The target was the taurine transporter ATP-binding subunit from Pseudomonadota.

Target sequence: MLRVQNASVFFPGRDGGVIHALDRASLDIDANSIVVALGASGCGKSTLLNAIAGFLPLSEGSITLDGRPVERPGADRGVVFQKDTLLPWKSVLDNVALGLDFAGLPLRDRRDRAMDLLRLVGLEGFAKAAPHELSGGMRQRVGIARALATDPKILLMDEPFGALDSLTREQMQELLVDVWARTGKRIFFITHSIEEALFLGTTLVVMSPRPGRIVARFDLDFVRRFAAERDVRAILSDPEFGDLHNRIRDLVHRPHHATAHRGETLQ

Starting nanobody sequence: EVQLVESGGGLVQPGRSLTLSCAASGFTIDDDDMGWYRQAPGKQRELVAAIDGGGTKYADSVKGRFTISRDNAKNSIYLQMNSLRPEDTALYYCAAADRARAYRLYWGQGTQVTVSS

Predicted complex (target, then binder):
């Protein structure tokens, strides 16, 4: 269980005031769940992700992972960024193997495990390639494999598909669902796309800016239906999907209002 | 906050040498992965040289002329550029992969190198 309890982050403002980047956010992330945070730029999505990663200290509240405080970066939380962070002078295999440095394994064992991870993301044949030989989607697949290399308890994904064209993004979303189904990892995923949030989330939280707050929560099952049936068109054409899309669009444009759906909690 | 600050650029004649430096703050460079990149007018940013705990790597166009080095005591990396050519004219950037922050890449603001007669 990853648990965020009344988490706040304050920054100094230009005029001597205080910026409330995150205000008393509370969120639980269980095993076998994909929690998606949705909101416009500046709503605190990245602040929350960086706090869960241990990159950013909280001003108030707490974050725990299996009852233990999260106060600094650690191998039990894997991170995938929107802009790929592959080291251009290392091979694909060696980029994935970087995640295994924390395990203290011999180089041979690190490379063997990295190859298994490349198989998981469908890139075994590209192990010796340089990152510049890969498409943007392939580079994000390597990033996912590297993040998984530490055997983390949770994956944290910061708009990981935001720079991809629509076809590639759909392929990457399907890959993520396959990886999630095979590994059972907890996922915290941030996006500004309503369609992406509805498709991927087992839980969707909507965030509003200034201050950064969670203002709505939706429990969803579209990703579990896709994992079982593999029919994207059936999901996207379901009237409930369209109805939720419209409700969430209205919610994002109306500050101070929140709407519950299927066990949602209004805030 | 992580910052990388480059210095040592300037205008030089072909065949001469320059040394660029990159000072890091907000993290300790240790044996972290770092490198030099350059962007010439109208071209894409390209790798020049890289260094990690296992060694160094160079672009073919600079191999034998440029040397990357690290000084952990000064928390800095350097690029020694010998036998400079007009095609080396570019804005040179320092980059670092912060191992503690999931290999997040950080970039400096760049320092201009102009090689002309």
């Amino acid at each position: 269980m990853l648990r965020v309890q009344n988490a706040s982050v304050f920054f100094p403002g230009r005029d001597g005031g205080v910026i409330h980047a995150l205000d008393r956010a509370s969120l639980d992330i269980d095993a076998n769940s994909i929690v998606v945070a949705l909101g416009a730029s500046g709503c605190g999505k990245s602040t929350l992700l960086n706090a869960i990663a241990g990159f950013l200290p909280l001003s108030e509240g707490s974050i725990t992972l299996d009852g233990r405080p999260v106060e600094r970066p650690g191998a039990d939380r894997g991170v995938v960024f929107q802009k790929d962070t592959l080291l251009p002078w290392k091979s694909v295999l060696d980029n994935v193997a970087l995640g295994l440095d924390f395990a203290g394994l011999p180089l041979r064992d690190r490379r063997d495990r990295a190859m298994d991870l490349l198989r998981l993301v469908g890139l075994e044949g590209f192990a010796k390639a340089a990152p510049h030989e890969l498409s943007g989607g392939m580079r994000q697949r390597v990033g996912i494999a590297r993040a998984l290399a530490t055997d983390p308890k949770i994956l944290l994904m910061d708009e990981p598909f935001g720079a991809l064209d629509s076809l590639t993004r759909e392929q990457m979303q399907e890959l993520l669902v396959d990886v999630w189904a095979r590994t059972g990892k907890r996922i915290f995923f941030i996006t500004h796309s309503i369609e992406e949030a509805l498709f991927l989330g087992t839980t969707l939280v909507v965030m509003s800016p200034r201050p950064g707050r969670i203002v709505a929560r939706f429990d969803l099952d579209f990703v579990r239906r896709f994992a079982a049936e593999r029919d994207v068109r059936a999901i996207l054409s379901d009237p409930e999907f369209g109805d939720l899309h419209n409700r969430i669009r209205d919610l994002v444009h109306r500050p101070h209002h929140a709407t519950a759906h299927r066990g949602e909690t209004l805030q | 906050e992580v910052q990388l600050v480059e210095s040592g650029g300037g205008l030089v004649q072909p065949g001469r040498s320059l040394t660029l430096s990159c000072a890091a703050s907000g993290f300790t460079i240790d044996d972290d992965d770092m490198g030099w990149y350059r962007q010439a007018p109208g071209k894409q940013r390209e790798l020049v040289a890289a260094i990690d705990g296992g060694g160094t790597k160079y672009a073919d166009s600079v191999k034998g002329r440029f040397t990357i080095s690290r000084d952990n005591a000064k928390n800095s990396i350097y690029l020694q550029m010998n036998s400079l050519r007009p095609e080396d004219t570019a804005l040179y950037y320092c980059a670092a992969a912060d191992r503690a922050r999931a290999y997040r890449l950080y970039w400096g603001q760049g320092t201009q190198v102009t090689v002309s007669s």

All structures were computer models, and the effects on binding were predicted from them rather than measured.

## Candidate 1: R104L

In the starting nanobody, which served as the parent sequence, R104 of the CDR3 loop lay against the target's F81. The change R104L replaced this long, positively charged side chain with a shorter hydrophobic one. Predicted affinity was about the same, and the change was not kept.

Leucine maintained the contact with F81 and also reached the target's T85. Both arginine and leucine can lay hydrocarbon against an aromatic ring, which may explain why they were interchangeable here. The added contact brought no evident benefit.

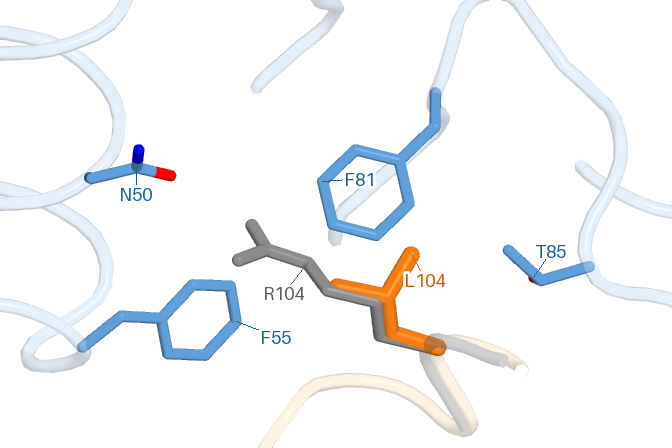
R104L is shown with the old side chain in gray, the new one in orange, and target residues N50, F55, F81 and T85 in blue. Each close-up shows one of several predicted models, with close polar atoms joined by dashes; the text counts only contacts that most of the models share.

## Candidate 2: R104N

R104N exchanged the same arginine, next to the target's F81, for a small, neutral amide. This left predicted binding essentially unchanged, and the parent sequence stayed as it was.

Asparagine lost the contact with F81 and only grazed the target's T85. Since neither extending nor reducing its contacts had mattered much, position 104 appeared to contribute little in the starting nanobody.

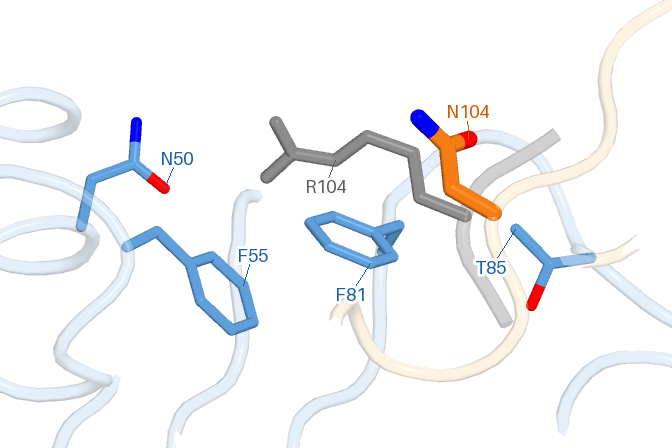
R104N is shown with target residues N50, F55, F81 and T85.

## Candidate 3: A102F

A102, also in CDR3, rested its methyl group against the target's V79 and F81. A102F added a phenyl ring to that side chain. The change was predicted to diminish binding and was set aside.

The candidate could not be placed reliably on the target, so its contacts were unknown. Crowding was a plausible cause. Hydrophobic neighbours suit phenylalanine chemically, but where a methyl group already reaches them, a ring may fit only by displacing the loop.

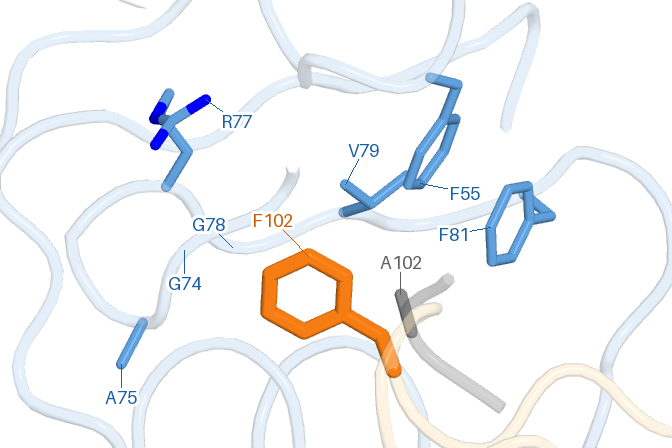
A102F is shown among target residues that include F55, V79 and F81.

## Candidate 4: Y103N

Y103 of CDR3 made a hydrogen bond to the backbone of the target's L98 and lay against both L98 and R146. Y103N replaced its phenolic ring with a short amide. Predicted affinity hardly moved, and the parent sequence retained tyrosine.

Asparagine still touched L98, but it lacked the hydrogen bond and the R146 contact. Elsewhere, the binder's K57 lost its hydrogen bond to the backbone of the target's W89. The tolerance of these losses suggested that neither the ring nor these bonds were essential.

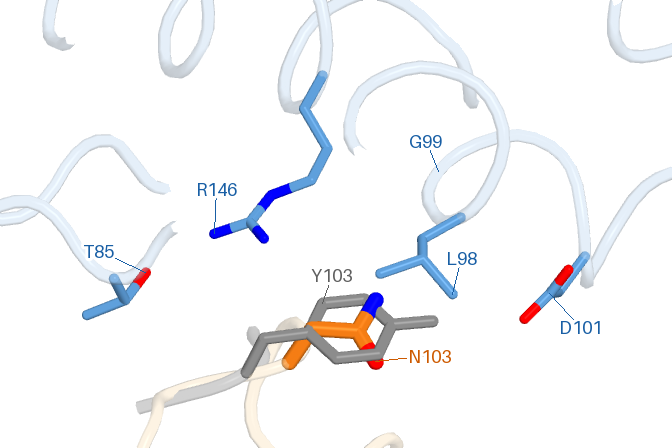
Y103N is shown with target residues T85, L98, G99, D101 and R146.

## Candidate 5: A50F

A50 in CDR2 was one of several binder residues, including Y37 and L47 of the framework, that touched the target's W89. A50F put a large aromatic side chain there. The candidate was predicted to bind about as well as the parent sequence and was not carried forward.

Phenylalanine also lay against W89. The binder's D33 gained a hydrogen bond to that tryptophan, while K57 lost its bond to the W89 backbone. There was apparently room for more bulk at position 50, although the gains and losses around the rigid ring may have cancelled.

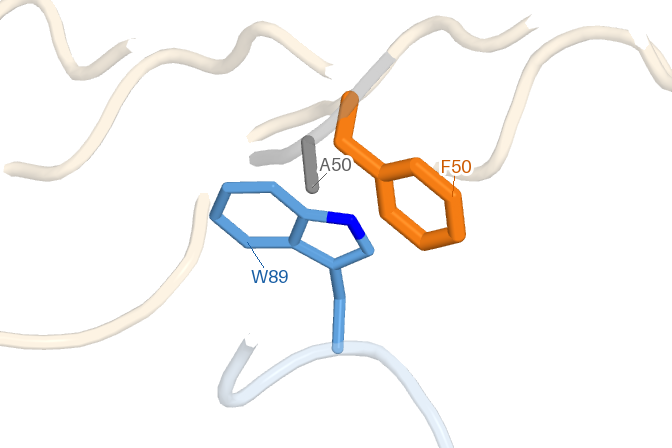
A50F is shown beside the target's W89.

## Candidate 6: Y103E

Y103E introduced a negative charge in place of the tyrosine that contacted the target's L98 and R146. Predicted affinity was much lower, and the change was rejected.

Modelling gave no dependable arrangement of the complex. Glutamate might have been expected to pair with R146, but the site also included the hydrophobic L98 and, nearby, the target's acidic D101. Because neutral asparagine had been tolerated, the cost of placing a charge in these surroundings was a likelier explanation than loss of the ring.

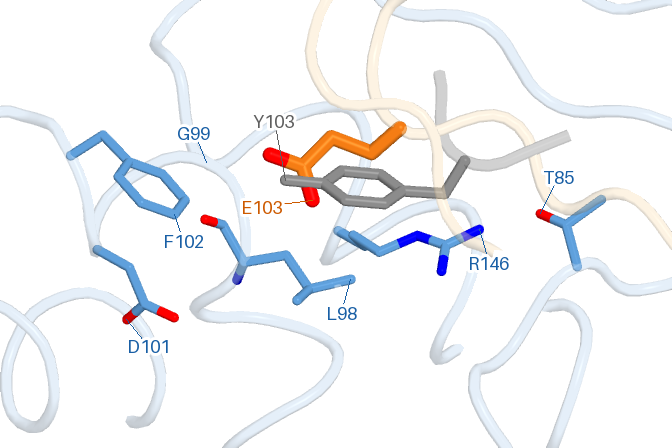
Y103E is shown with target residues including L98, D101, F102 and R146.

## Candidate 7: Y103R

Y103R placed a positive charge at the same position, again removing the tyrosine that bonded to the target's L98 backbone and touched R146. The candidate had lower predicted affinity than the parent sequence, which was retained.

Its binding geometry was too uncertain to assign contacts. Arginine may have been repelled by R146 or poorly hydrated beside L98. The penalty was smaller than for glutamate, but together the substitutions suggested that this site preferred an uncharged residue.

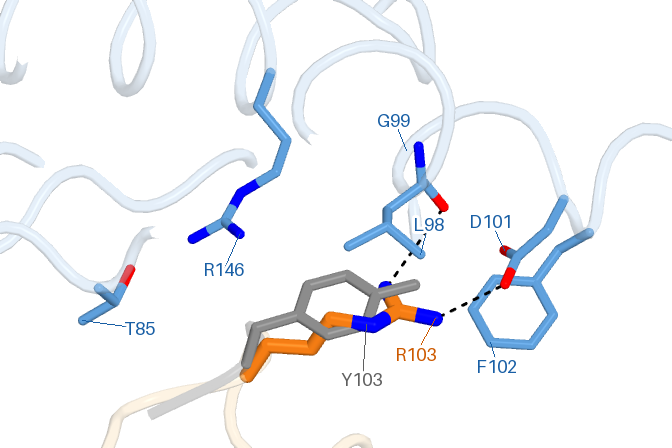
Y103R is shown with target residues including L98, D101, F102 and R146.

## Candidate 8: R99K

The binder's R99, in CDR3, lay against the ring of the target's F102. R99K preserved the positive charge while exchanging the guanidinium group for an amine. No appreciable effect on binding was predicted, and arginine stayed.

Lysine made the same contact with F102. A long, flexible, basic side chain of either kind seemed adequate beside this ring, though so conservative a change could not show whether the charge itself mattered.

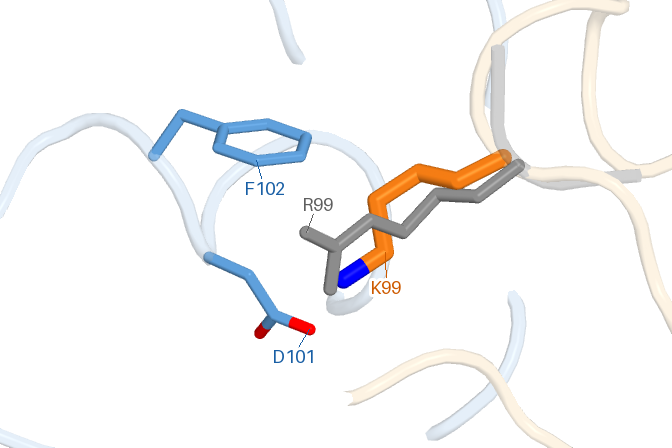
R99K is shown with the target's D101 and F102.

## Candidate 9: R101F

R101 of the binder's CDR3 contacted the target's F55. R101F replaced the arginine with an uncharged aromatic residue. Predicted affinity fell, so the parent sequence was left unaltered.

No trustworthy model of the contacts emerged to explain the result. Two phenyl rings can pack well, but only at a suitable distance and angle. Arginine's reach, flexibility and ability to donate hydrogen bonds may have served this target loop better.

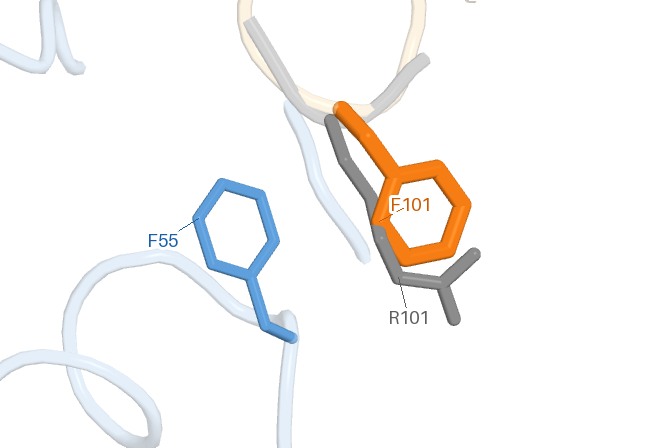
R101F is shown beside the target's F55.

## Candidate 10: M34N

M34 in CDR1 made only marginal contact with the target's W89. M34N substituted a shorter, polar side chain. The change was predicted to boost binding, and this candidate became the parent sequence.

Asparagine had equally little contact with W89, and the differences appeared elsewhere. The binder's A95 now touched W89, and its R101 formed a hydrogen bond to the backbone of the target's F55, while K57 lost its bond to the W89 backbone. The benefit was probably indirect, perhaps a small adjustment of the binding loops, since the residue's own contacts did not account for it.

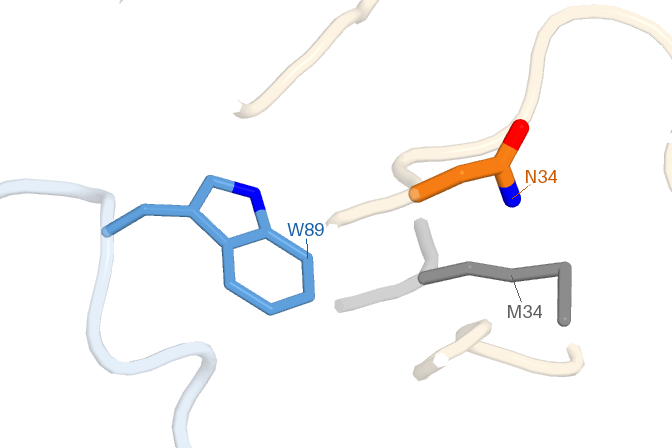
M34N is shown with the target's W89.

## Candidate 11: Y103E

In the parent sequence carrying M34N, Y103 still touched the target's L98 and R146 and bonded to the L98 backbone. Y103E was made in this setting. Once again, it was predicted to diminish binding greatly and was not kept.

As before, the complex could not be modelled with confidence. A large penalty in both backgrounds strengthened the inference that negative charge was poorly suited to this part of the target.

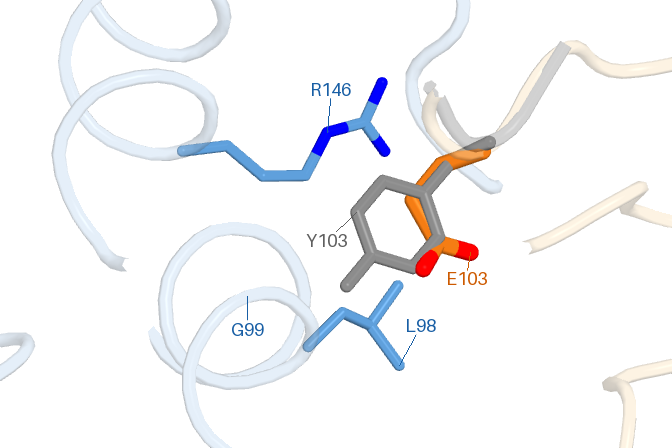
Y103E is shown with target residues L98, G99 and R146.

## Candidate 12: D33N

D33 of CDR1 contacted the target's L87, W89 and K90, forming a salt bridge with the lysine. D33N removed the charge while nearly preserving the shape. Predicted affinity was higher, and the change joined M34N in the parent sequence.

Asparagine retained only the L87 contact. Elsewhere, the binder's D52 came against W89, K57 recovered its hydrogen bond to the W89 backbone, and L105 gained contact with the target's T85. The binder's R101 lost its bond to the target's F55, and Y103 lost contact with the target's R146.

A salt bridge does not always repay the cost of stripping water from its charges. With the binder's D52 also available to pair with K90, a neutral amide may have been easier to accommodate beside the hydrophobic L87, although the surrounding rearrangements could also have contributed.

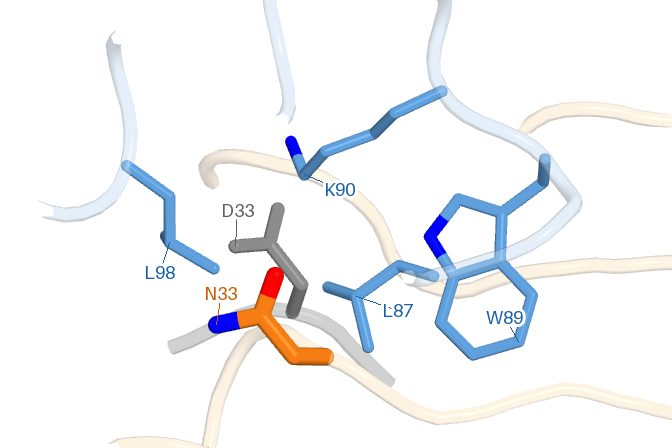
D33N is shown with target residues L87, W89, K90 and L98.

## Candidate 13: A50M

The binder's A50 still offered only a methyl group to the target's W89. A50M extended it to a long, flexible, sulfur-containing side chain. Predicted affinity was much higher, and the change was carried forward with D33N and M34N.

Methionine lay against W89, while the binder's A95 lost its contact with that residue. The polarizable side chain probably moulded itself to the indole ring and filled space that alanine had left empty. Rigid phenylalanine may have been less able to do so, but it had been tried before the CDR1 changes, so the comparison did not isolate shape.

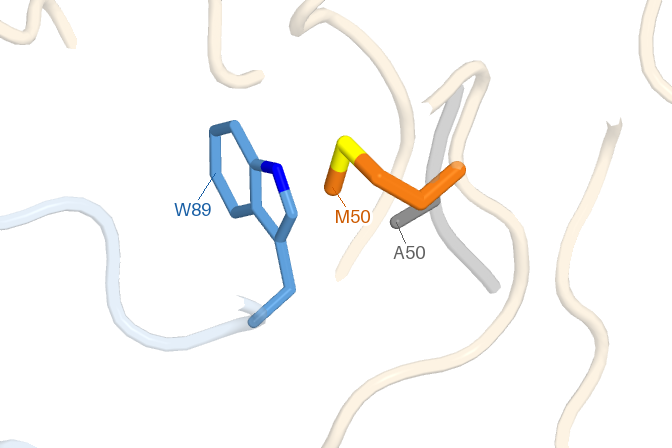
A50M is shown beside the target's W89.

## Candidate 14: R104L

With D33N, M34N and A50M in place, the binder's R104 remained against the target's F81. R104L was repeated in this parent sequence. This time predicted affinity was lower, and arginine was retained.

Leucine again touched F81 and T85. However, the binder's A102 lost its contacts with the target's V79 and F81, and L105 lost contact with T85. Leucine seemed to gain its own packing at the expense of its CDR3 neighbours, which would explain how a change tolerated in one background became costly in another.

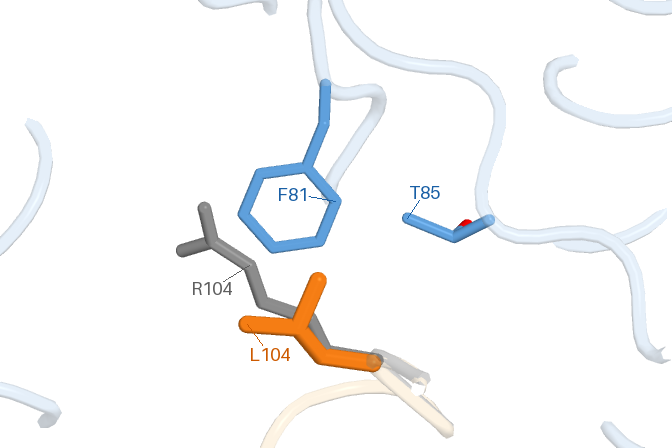
R104L is shown with the target's F81 and T85.

## The resulting design

Candidate 13, which combined D33N, M34N and A50M, ranked highest in the series. Its predicted affinity was far above that of the starting nanobody, and its interface was modelled with confidence.

Final nanobody sequence: EVQLVESGGGLVQPGRSLTLSCAASGFTIDDDNNGWYRQAPGKQRELVAMIDGGGTKYADSVKGRFTISRDNAKNSIYLQMNSLRPEDTALYYCAAADRARAYRLYWGQGTQVTVSS

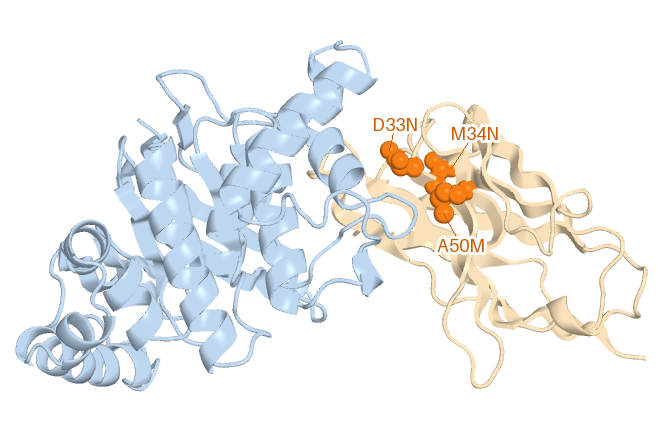
The whole final complex is shown with the target in pale blue, the binder in pale orange, and the side chains that differ from the start as orange spheres.

## What the predictions favored

The predictions favored close, largely nonpolar packing around the target loop from T85 to K90. The target's W89 was met by the binder's Y37, M50, D52 and L105, and its L87 by N33, A97 and L105. Flexible, hydrophobic methionine was strongly preferred to alanine at position 50. A neutral amide was preferred to an acid at 33, leaving D52 to form the salt bridge with the target's K90, and asparagine at 34 appeared to help indirectly.

In CDR3, the predictions favored a small residue at 102 against the target's V79 and F81, and an uncharged one at 103, where the final tyrosine touched the target's L98 and hydrogen-bonded to its D101. Arginine suited binder positions 101 and 104, beside the target's F55 and F81 respectively. The binder's R99 lay against the target's F102 and formed a salt bridge with D101, although lysine had served equally well in the starting background.

The changes to avoid, by these predictions, were phenylalanine at binder position 101 or 102, leucine at 104 once the other changes were present, and a charge at 103, above all a negative one.